Engineer: A lysine on a target helix, held between acidic antibody side chains, marks this site on a bacterial glutaredoxin domain-containing protein.

The target sequence: MTRGVDEIYVAKGKKAVHLDLKASRPGKAELLALLLGPTGGLRAPTLRVGRTLLVGFNEEAYAKILK

The starting antibody Fv: VH: EVQLVESGGGLVQPGGSLRLSCAASGFSISGGGIHWVRQAPGKGLEWVAEFMIPVGIIYYADSVKGRFTISADTSKNTAYLQMNSLRAEDTAVYYCAREARYTIGGKPTYPILYWGQGTLVTVSS VL: DIQMTQSPSSLSASVGDRVTITCRASQSIRSELAWYQQKPGKAPKLLIYSASTLQSGVPSRFSGSRSGTDFTLTISSLQPEDFATYYCQQYYTSPWTFGQGTKVEIK

Structure prediction before any mutation:
């Protein structure tokens, strides 16, 4: 059973984009373009912490979510 | 040949529960999104839920939020819709549907393309 | 939520007529608009996606267009097999929403 995700932090260059899925609903194609790699799978690395998804490595986002 | 087969519909009393199944063949459900869409007798189409399986994102229509749960078992290539606290207005044919993965001008687009035959849920005293 | 206002709710036309069905989105959906055909007792069938791209296997008499948030499905020469109900649907963002449908009857 897969639980849903409430928020996502996406690495985009040197910055992280924060998506709050409960507050706003981005366009689906736009959302997936941020999350998926060339093969159609989640970009690496990807870490799920509870209902938060960390996509791509971003030091600031990891520090914030992991402490 | 892509195929979706729904099952689990039937007659149930208000307040009851049913679990619908959507067995997929010809593709892996783990590779994209699965939808449930319903149609009350003589009425139009109503989107119910979406599970973007690769990314773990789930959305529900407000009319079913808190009562319905979409899930998937990728080892059985099957999606589910658990329906609790059923009401008369939930009476409908329930379709399982799969989005396409198309590209237009280098940009992906995901219209619903494949539909099952539907399974009828009747909620009546 | 994005509302899709579809018109007309029904129409009657003769074989060979040009038929136009419209949908208006309550806000921008880009071109993420699909048209479906549904015959009684059957699942919907995709006709048009991305507002104007014809799905494989769909006759070329069907076409779609977009002007801003206004979308149009056109059947250039109505055929007897086109008797059906037509739905527009936005698939830009959840919740995905359908128009209320247009029932096309052949005179």
């Amino acid at each position: 059973m897969t639980r849903g995700v409430d928020e996502i932090y996406v690495a985009k260059g040197k910055k992280a984009v924060h998506l709050d899925l409960k507050a706003s609903r981005p366009g689906k194609a736009e959302l997936l373009a941020l999350l998926l790699g060339p093969t159609g799978g989640l970009r690496a690395p990807t870490l799920r912490v509870g209902r938060t998804l960390l996509v791509g490595f971003n030091e600031e986002a990891y520090a914030k979510i992991l402490k | 040949e892509v195929q979706l087969v729904e099952s689990g519909g039937g007659l149930v009393q208000p307040g009851g529960s049913l679990r619908l199944s959507c067995a997929a063949s010809g593709f892996s459900i783990s590779g994209g999104g699965i939808h449930w869409v319903r149609q009350a007798p003589g009425k139009g189409l109503e989107w119910v839920a979406e599970f973007m399986i690769p990314v773990g994102i789930i959305y529900y229509a407000d009319s079913v939020k808190g009562r319905f749960t979409i899930s998937a078992d990728t080892s059985k290539n099957t999606a589910y819709l658990q329906m609790n606290s059923l009401r008369a207005e939930d009476t409908a044919v329930y379709y399982c549907a799969r989005e396409a993965r198309y590209t237009i001008g280098g940009k992906p687009t995901y219209p619903i393309l494949y539909w099952g035959q539907g399974t009828l849920v009747t909620v009546s005293s | 939520d994005i509302q899709m206002t579809q018109s007309p709710s029904s129409l009657s036309a003769s074989v060979g007529d040009r038929v136009t069905i419209t949908c208006r989105a309550s806000q921008s959906i880009r071109s993420e608009l699909a048209w479906y055909q549904q015959k009684p007792g059957k699942a919907p069938k995709l006709l048009i996606y991305s507002a104007s791209t014809l799905q494989s296997g769909v006759p070329s008499r069907f076409s779609g267009s977009r002007s801003g948030t206004d979308f149009t499905l056109t059947i250039s020469s109505l055929q007897p097999e086109d008797f059906a109900t037509y739905y527009c649907q936005q698939y830009y963002t959840s919740p995905w929403t359908f128009g209320q449908g247009t029932k096309v009857e052949i005179k």

Analyst: That is target Lys28, salt-bridged to HC Glu50 and HC Glu99. HC and LC are the heavy and light chains, each numbered sequentially. Nearby, CDR-H2 lies against a patch of target leucines, while CDR-L3 follows the target from Arg25 to Glu30. All structures and binding outcomes here are computed, not measured.

Engineer: With the starting design as the parent, what do HC V55F and HC E99D do?

Analyst: They bring a large predicted loss. In the parent, HC Val55 rests on target Leu32, Leu35 and Leu42, and HC Glu99 pairs with the lysine. One mutation adds bulk and the other shortens the acid, but the variant has no reliable placement, so its contacts cannot supply a reason.

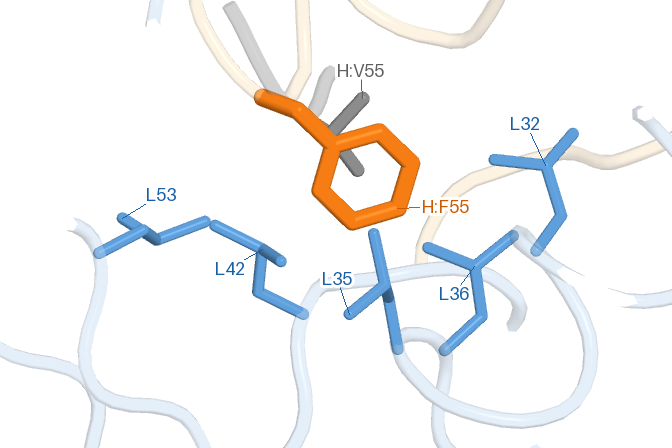
HC V55F is overlaid on the parent's pose, with the old side chain gray, the new one orange, and target Leu32, Leu35, Leu36, Leu42 and Leu53 blue. These views use one predicted model apiece and draw its polar contacts as dashes; a bond that most other predictions lack is treated as absent in the text.

Engineer: What about LC Y91F with LC Y92P?

Analyst: The modelled interface deteriorates. LC Pro92 keeps the backbone hydrogen bond to target Lys28 but gives up the tyrosine's packing on target Gly27 and Glu30 and its hydrogen bond to that glutamate. The salt bridge from LC Arg30 also goes, and LC Phe91 makes no lasting contact. New HC contacts with target Arg3 and Arg25 apparently do not compensate.

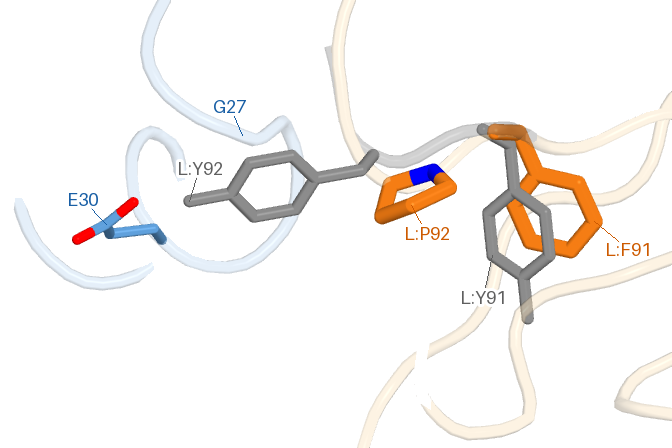
LC Y92P and LC Y91F are shown with target Gly27 and Glu30.

Engineer: And HC V55F and HC E99D together with LC E32Y and LC S94A?

Analyst: That set is expected to hurt badly. The parent's LC Glu32 only grazes target Ala29, and LC Ser94 bonds through its backbone to target Arg25. Again the variant's pose is too uncertain to interpret, so I can only say that the LC additions do not rescue the HC pair.

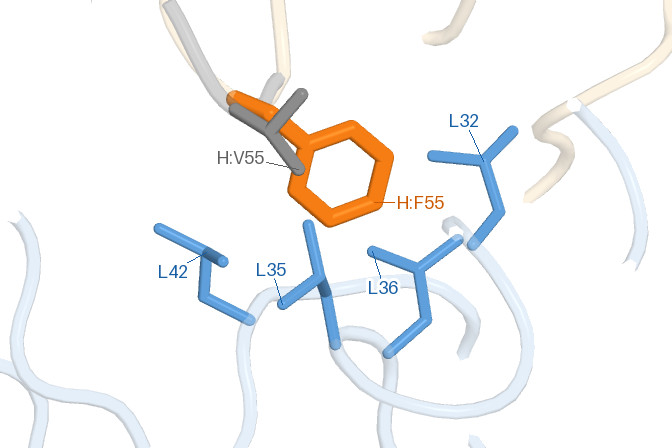
HC V55F is superimposed on the parent's pose beside target Leu32, Leu35, Leu36 and Leu42.

Engineer: How does the variant with LC R30K and LC Y91F fare?

Analyst: The prediction is essentially unchanged, and the parent stays. Lysine preserves the positive charge and the salt bridge to target Glu30, while either ring at LC position 91 just brushes target Lys28. HC Tyr110 gains packing on that lysine, with no evident benefit.

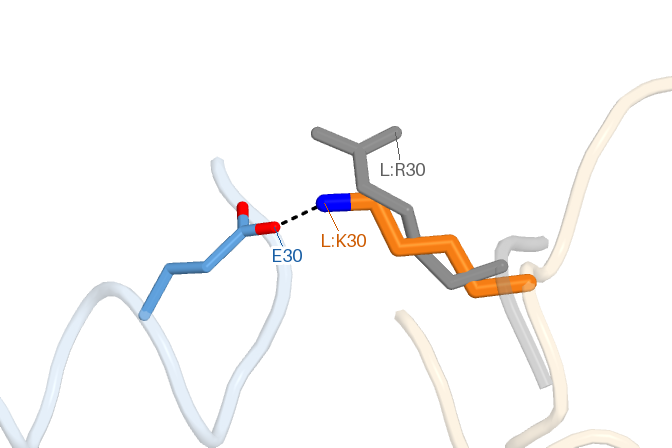
LC R30K appears with target Glu30.

Engineer: What happens with HC P54M and HC V55F?

Analyst: The modelled interface improves, and this variant becomes the parent. HC Met54 settles against target Leu42, which proline hardly reaches. HC Phe55 keeps the valine's partners and extends to target Leu36 and Leu53, although HC Met52 lets go of target Leu31. Larger nonpolar side chains probably cover the leucine patch more fully, but the credit belongs to the pair.

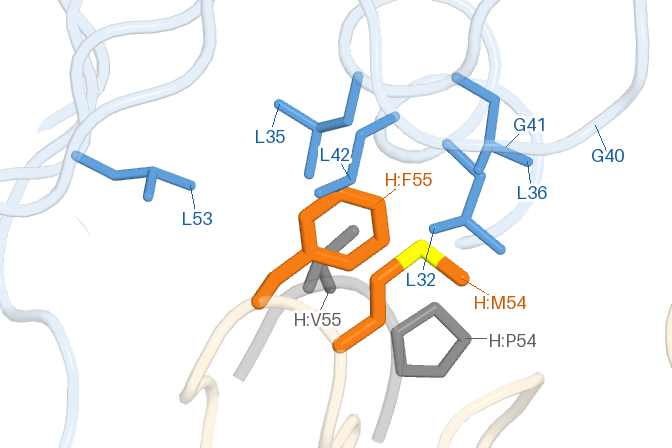
HC V55F and HC P54M are drawn with target Leu32, Leu35, Leu36, Gly40, Gly41, Leu42 and Leu53.

Engineer: On that parent, what do LC S94A and LC W96Y give?

Analyst: A predicted gain, so both carry forward. LC Ala94 retains the backbone hydrogen bond to target Arg25 and now also packs against it, plausibly because a methyl group suits arginine's hydrocarbon stem. LC Tyr96, like the parent's tryptophan, only skims target Lys28, and packing on that lysine passes from HC Met52 to HC Tyr110. Either mutation could be responsible.

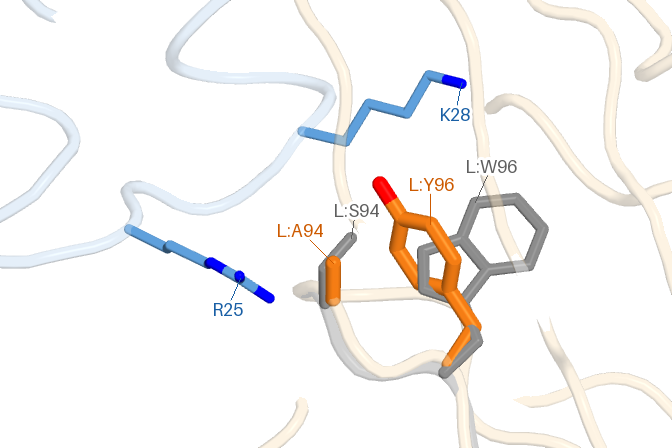
LC S94A and LC W96Y are shown with target Arg25 and Lys28.

Engineer: How about HC G56V plus HC Y59R?

Analyst: They are expected to hurt. HC Val56 keeps the backbone hydrogen bond with target Val5 and adds contact with target Arg48. However, HC Arg59 replaces a ring lying against target Arg25 with a like charge beside it, and LC Ala94 loses its packing there. Repulsion is a reasonable explanation, though the valine may contribute.

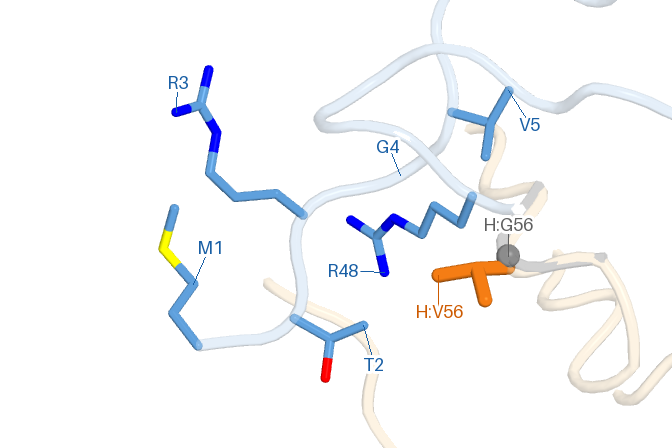
HC G56V appears with target Met1 through Val5 and Arg48.

Engineer: What if HC I58P, HC Y59R, HC R101Q and LC Y92F come together?

Analyst: The modelled interface deteriorates sharply. HC Pro58 still touches target Gly4, but HC Arg59 trades packing on target Arg25 for a hydrogen bond to the backbone of target Ser24. HC Gln101 drops the arginine's bond to the backbone of target Gly40, and LC Phe92 lacks the hydroxyl that bonds to target Glu30. These losses may add up, despite new contacts from HC Phe51 at the target's N-terminus.

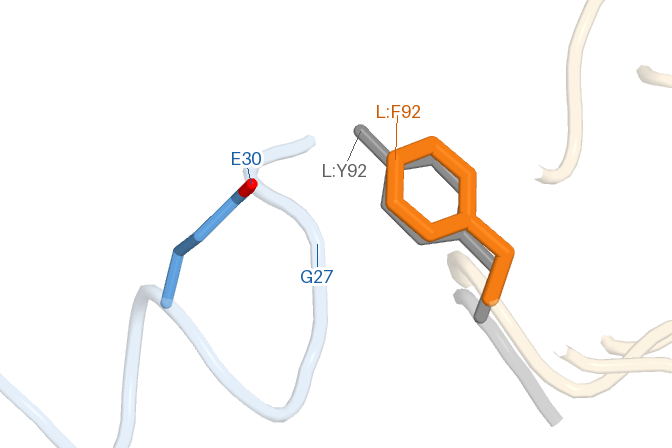
LC Y92F is drawn beside target Gly27 and Glu30.

Engineer: What is the outcome for HC E50Q and HC F55I?

Analyst: The predicted loss is large. Neutral HC Gln50 cannot form the salt bridge to target Lys28, and HC Ile55 holds only target Leu35 out of the patch that phenylalanine spans. Charge pairing and hydrophobic coverage shrink together, so their costs cannot be separated.

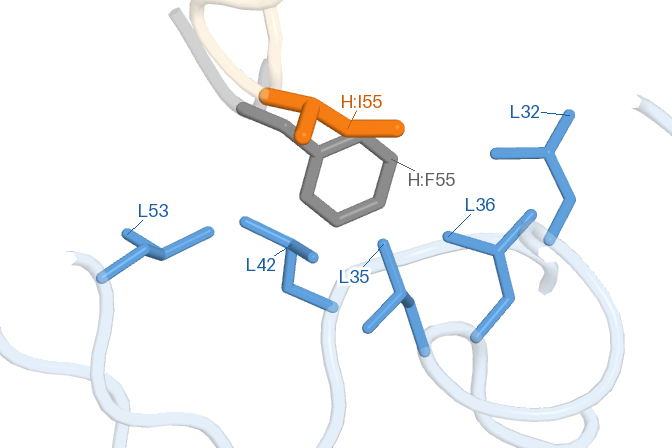
HC F55I is shown with target Leu32, Leu35, Leu36, Leu42 and Leu53.

Engineer: And the variant carrying HC E99D, HC P108D, HC P111A and LC T93V?

Analyst: It is expected to help, and it becomes the parent. HC Asp99 maintains the salt bridge to target Lys28. LC Val93 exchanges threonine's hydrogen bonds to the backbone of target Arg25 and Pro26 for packing on the arginine. Neither proline replacement holds a target contact, so any effect may come through the shape of CDR-H3. HC Phe55 and HC Asp99 now coexist, which suggests their earlier poor showing depends on the surrounding sequence.

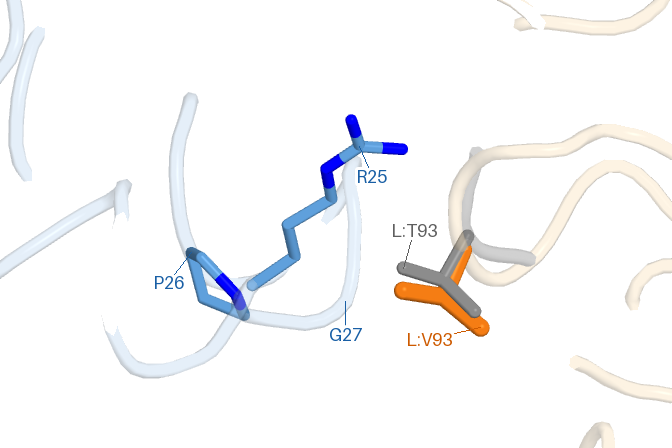
LC T93V appears with target Arg25, Pro26 and Gly27.

Engineer: Where do HC I58W and HC Y59R lead?

Analyst: To a steep predicted loss. The parent's HC Ile58 lies against target Gly4, and HC Tyr59 against target Arg25. No dependable pose emerges for the variant, so crowding or repulsion is only conjecture. Each variant so far with HC Y59R falls behind its parent, though always alongside other mutations.

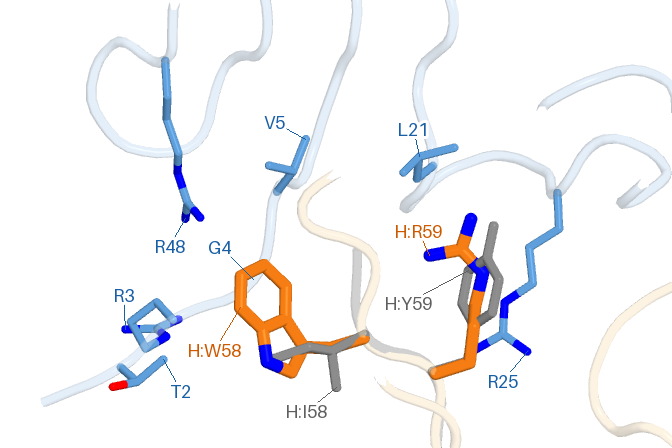
HC Y59R and HC I58W are overlaid on the parent's pose near target Thr2 through Val5, Leu21, Arg25 and Arg48.

Engineer: What about HC I58V, HC Y59M, HC R101K and LC Y91F?

Analyst: The modelled interface deteriorates greatly. The shorter HC Val58 scarcely reaches target Gly4, while HC Met59 and HC Lys101 have no stable partner. Target Arg25 loses packing from both HC position 59 and LC Ala94. LC Phe91 and LC Tyr96 close in on target Lys28, but that seems unable to offset the contacts given up.

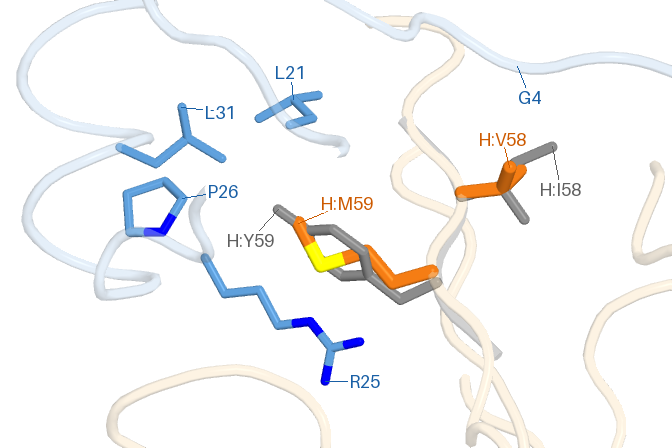
HC Y59M and HC I58V are drawn with target Gly4, Leu21, Arg25, Pro26 and Leu31.

Engineer: How do HC I57P and HC I104Q compare with the parent?

Analyst: They are expected to hurt severely. In the parent, HC Ile57 packs against target Leu21, and HC Ile104 lightly meets target Gly37, Pro38 and Gly40. Proline might distort CDR-H2 next to its backbone bond with target Val5, but the variant cannot be positioned with enough certainty to tell.

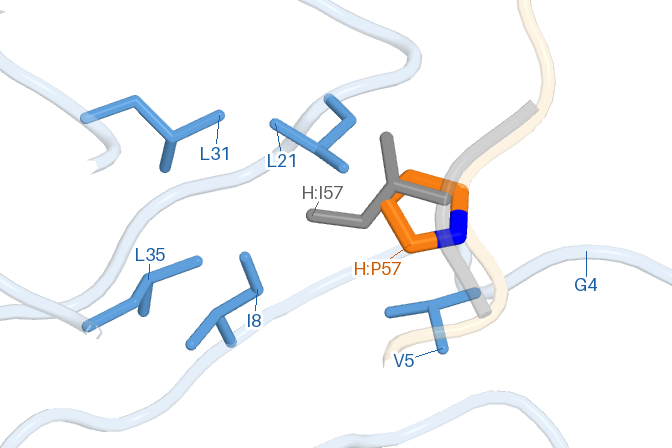
HC I57P is superimposed on the parent's pose with target Gly4, Val5, Ile8, Leu21, Leu31 and Leu35.

Engineer: What do HC R101F and LC E32D do?

Analyst: They produce a predicted loss. HC Phe101 packs against target Leu32 and Leu36, whereas the parent's arginine only grazes target Leu36 and Gly40. Meanwhile, LC Asp32 loses a faint contact with target Ala29, and HC Met54 slips off target Gly41. These contacts do not clearly explain the result, but extra hydrophobic packing is evidently no guarantee.

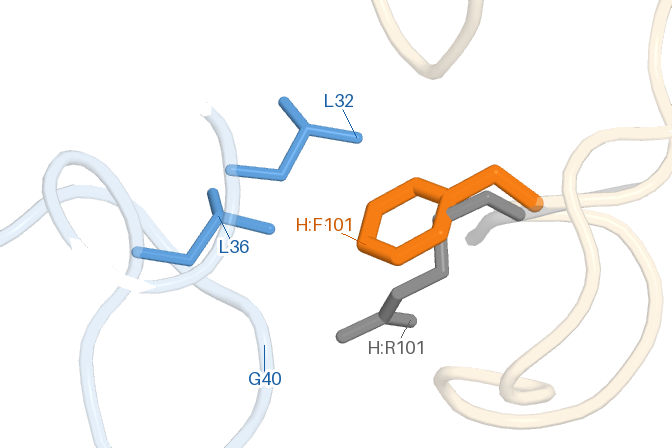
HC R101F is shown with target Leu32, Leu36 and Gly40.

Engineer: And HC M54R with HC R101M?

Analyst: The modelled interface deteriorates, so the parent stands. HC Arg54 keeps contact with target Leu42 but not target Gly41, and HC Met101 loses even the arginine's light touch. A charge may be poorly suited to the edge of the leucine patch, although either mutation could carry the cost.

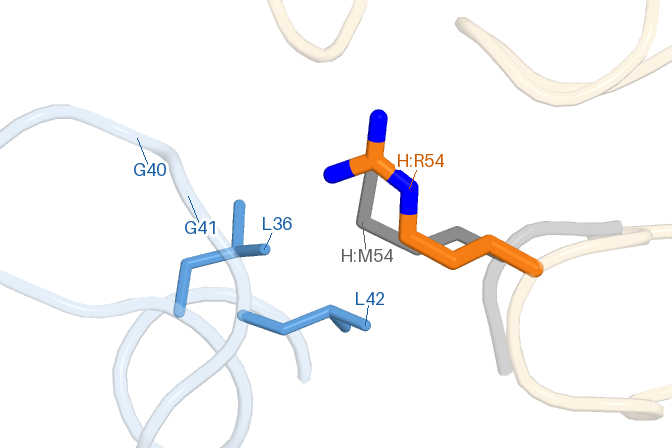
HC M54R appears with target Leu36, Gly40, Gly41 and Leu42.

Engineer: Which design is best overall?

Analyst: The current parent, with HC P54M, V55F, E99D, P108D and P111A, plus LC T93V, S94A and W96Y. It shows a large predicted gain over the start, and its interface is modelled with confidence.

Its sequence: VH: EVQLVESGGGLVQPGGSLRLSCAASGFSISGGGIHWVRQAPGKGLEWVAEFMIMFGIIYYADSVKGRFTISADTSKNTAYLQMNSLRAEDTAVYYCARDARYTIGGKDTYAILYWGQGTLVTVSS VL: DIQMTQSPSSLSASVGDRVTITCRASQSIRSELAWYQQKPGKAPKLLIYSASTLQSGVPSRFSGSRSGTDFTLTISSLQPEDFATYYCQQYYVAPYTFGQGTKVEIK

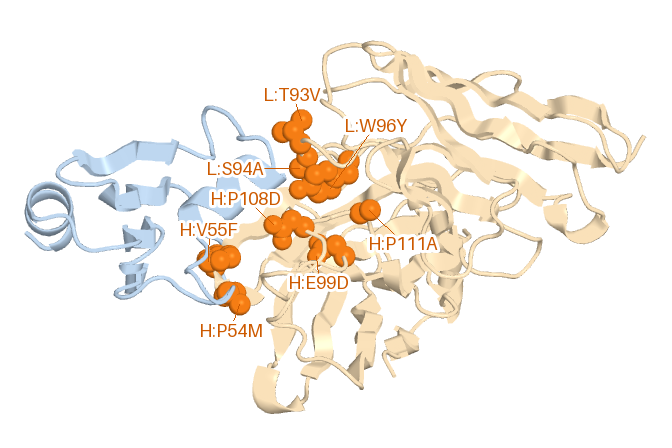
The whole final complex shows the target in pale blue, the binder in pale orange, and the side chains that differ from the start as orange spheres.

Engineer: So what does this target want from a binder?

Analyst: The predictions favor large nonpolar side chains on its leucine patch, with methionine at HC position 54 and phenylalanine at HC position 55. They favor acids at HC positions 50 and 99 for target Lys28, and arginine or lysine at LC position 30 for target Glu30. Target Arg25 appears to suit aromatic and small nonpolar neighbours, here HC Tyr59, LC Val93 and LC Ala94. Backbone hydrogen bonds from HC Gly56 and LC Tyr92, with packing from HC Ile57, Ile58 and Tyr110, round out the interface.

The cautions are less certain because the mutations come in groups. The predictions disfavor variants that put arginine at HC position 54 or 59, neutralize HC Glu50 while shrinking HC Phe55, replace HC Arg101, or introduce proline at HC position 57, HC position 58 or LC position 92.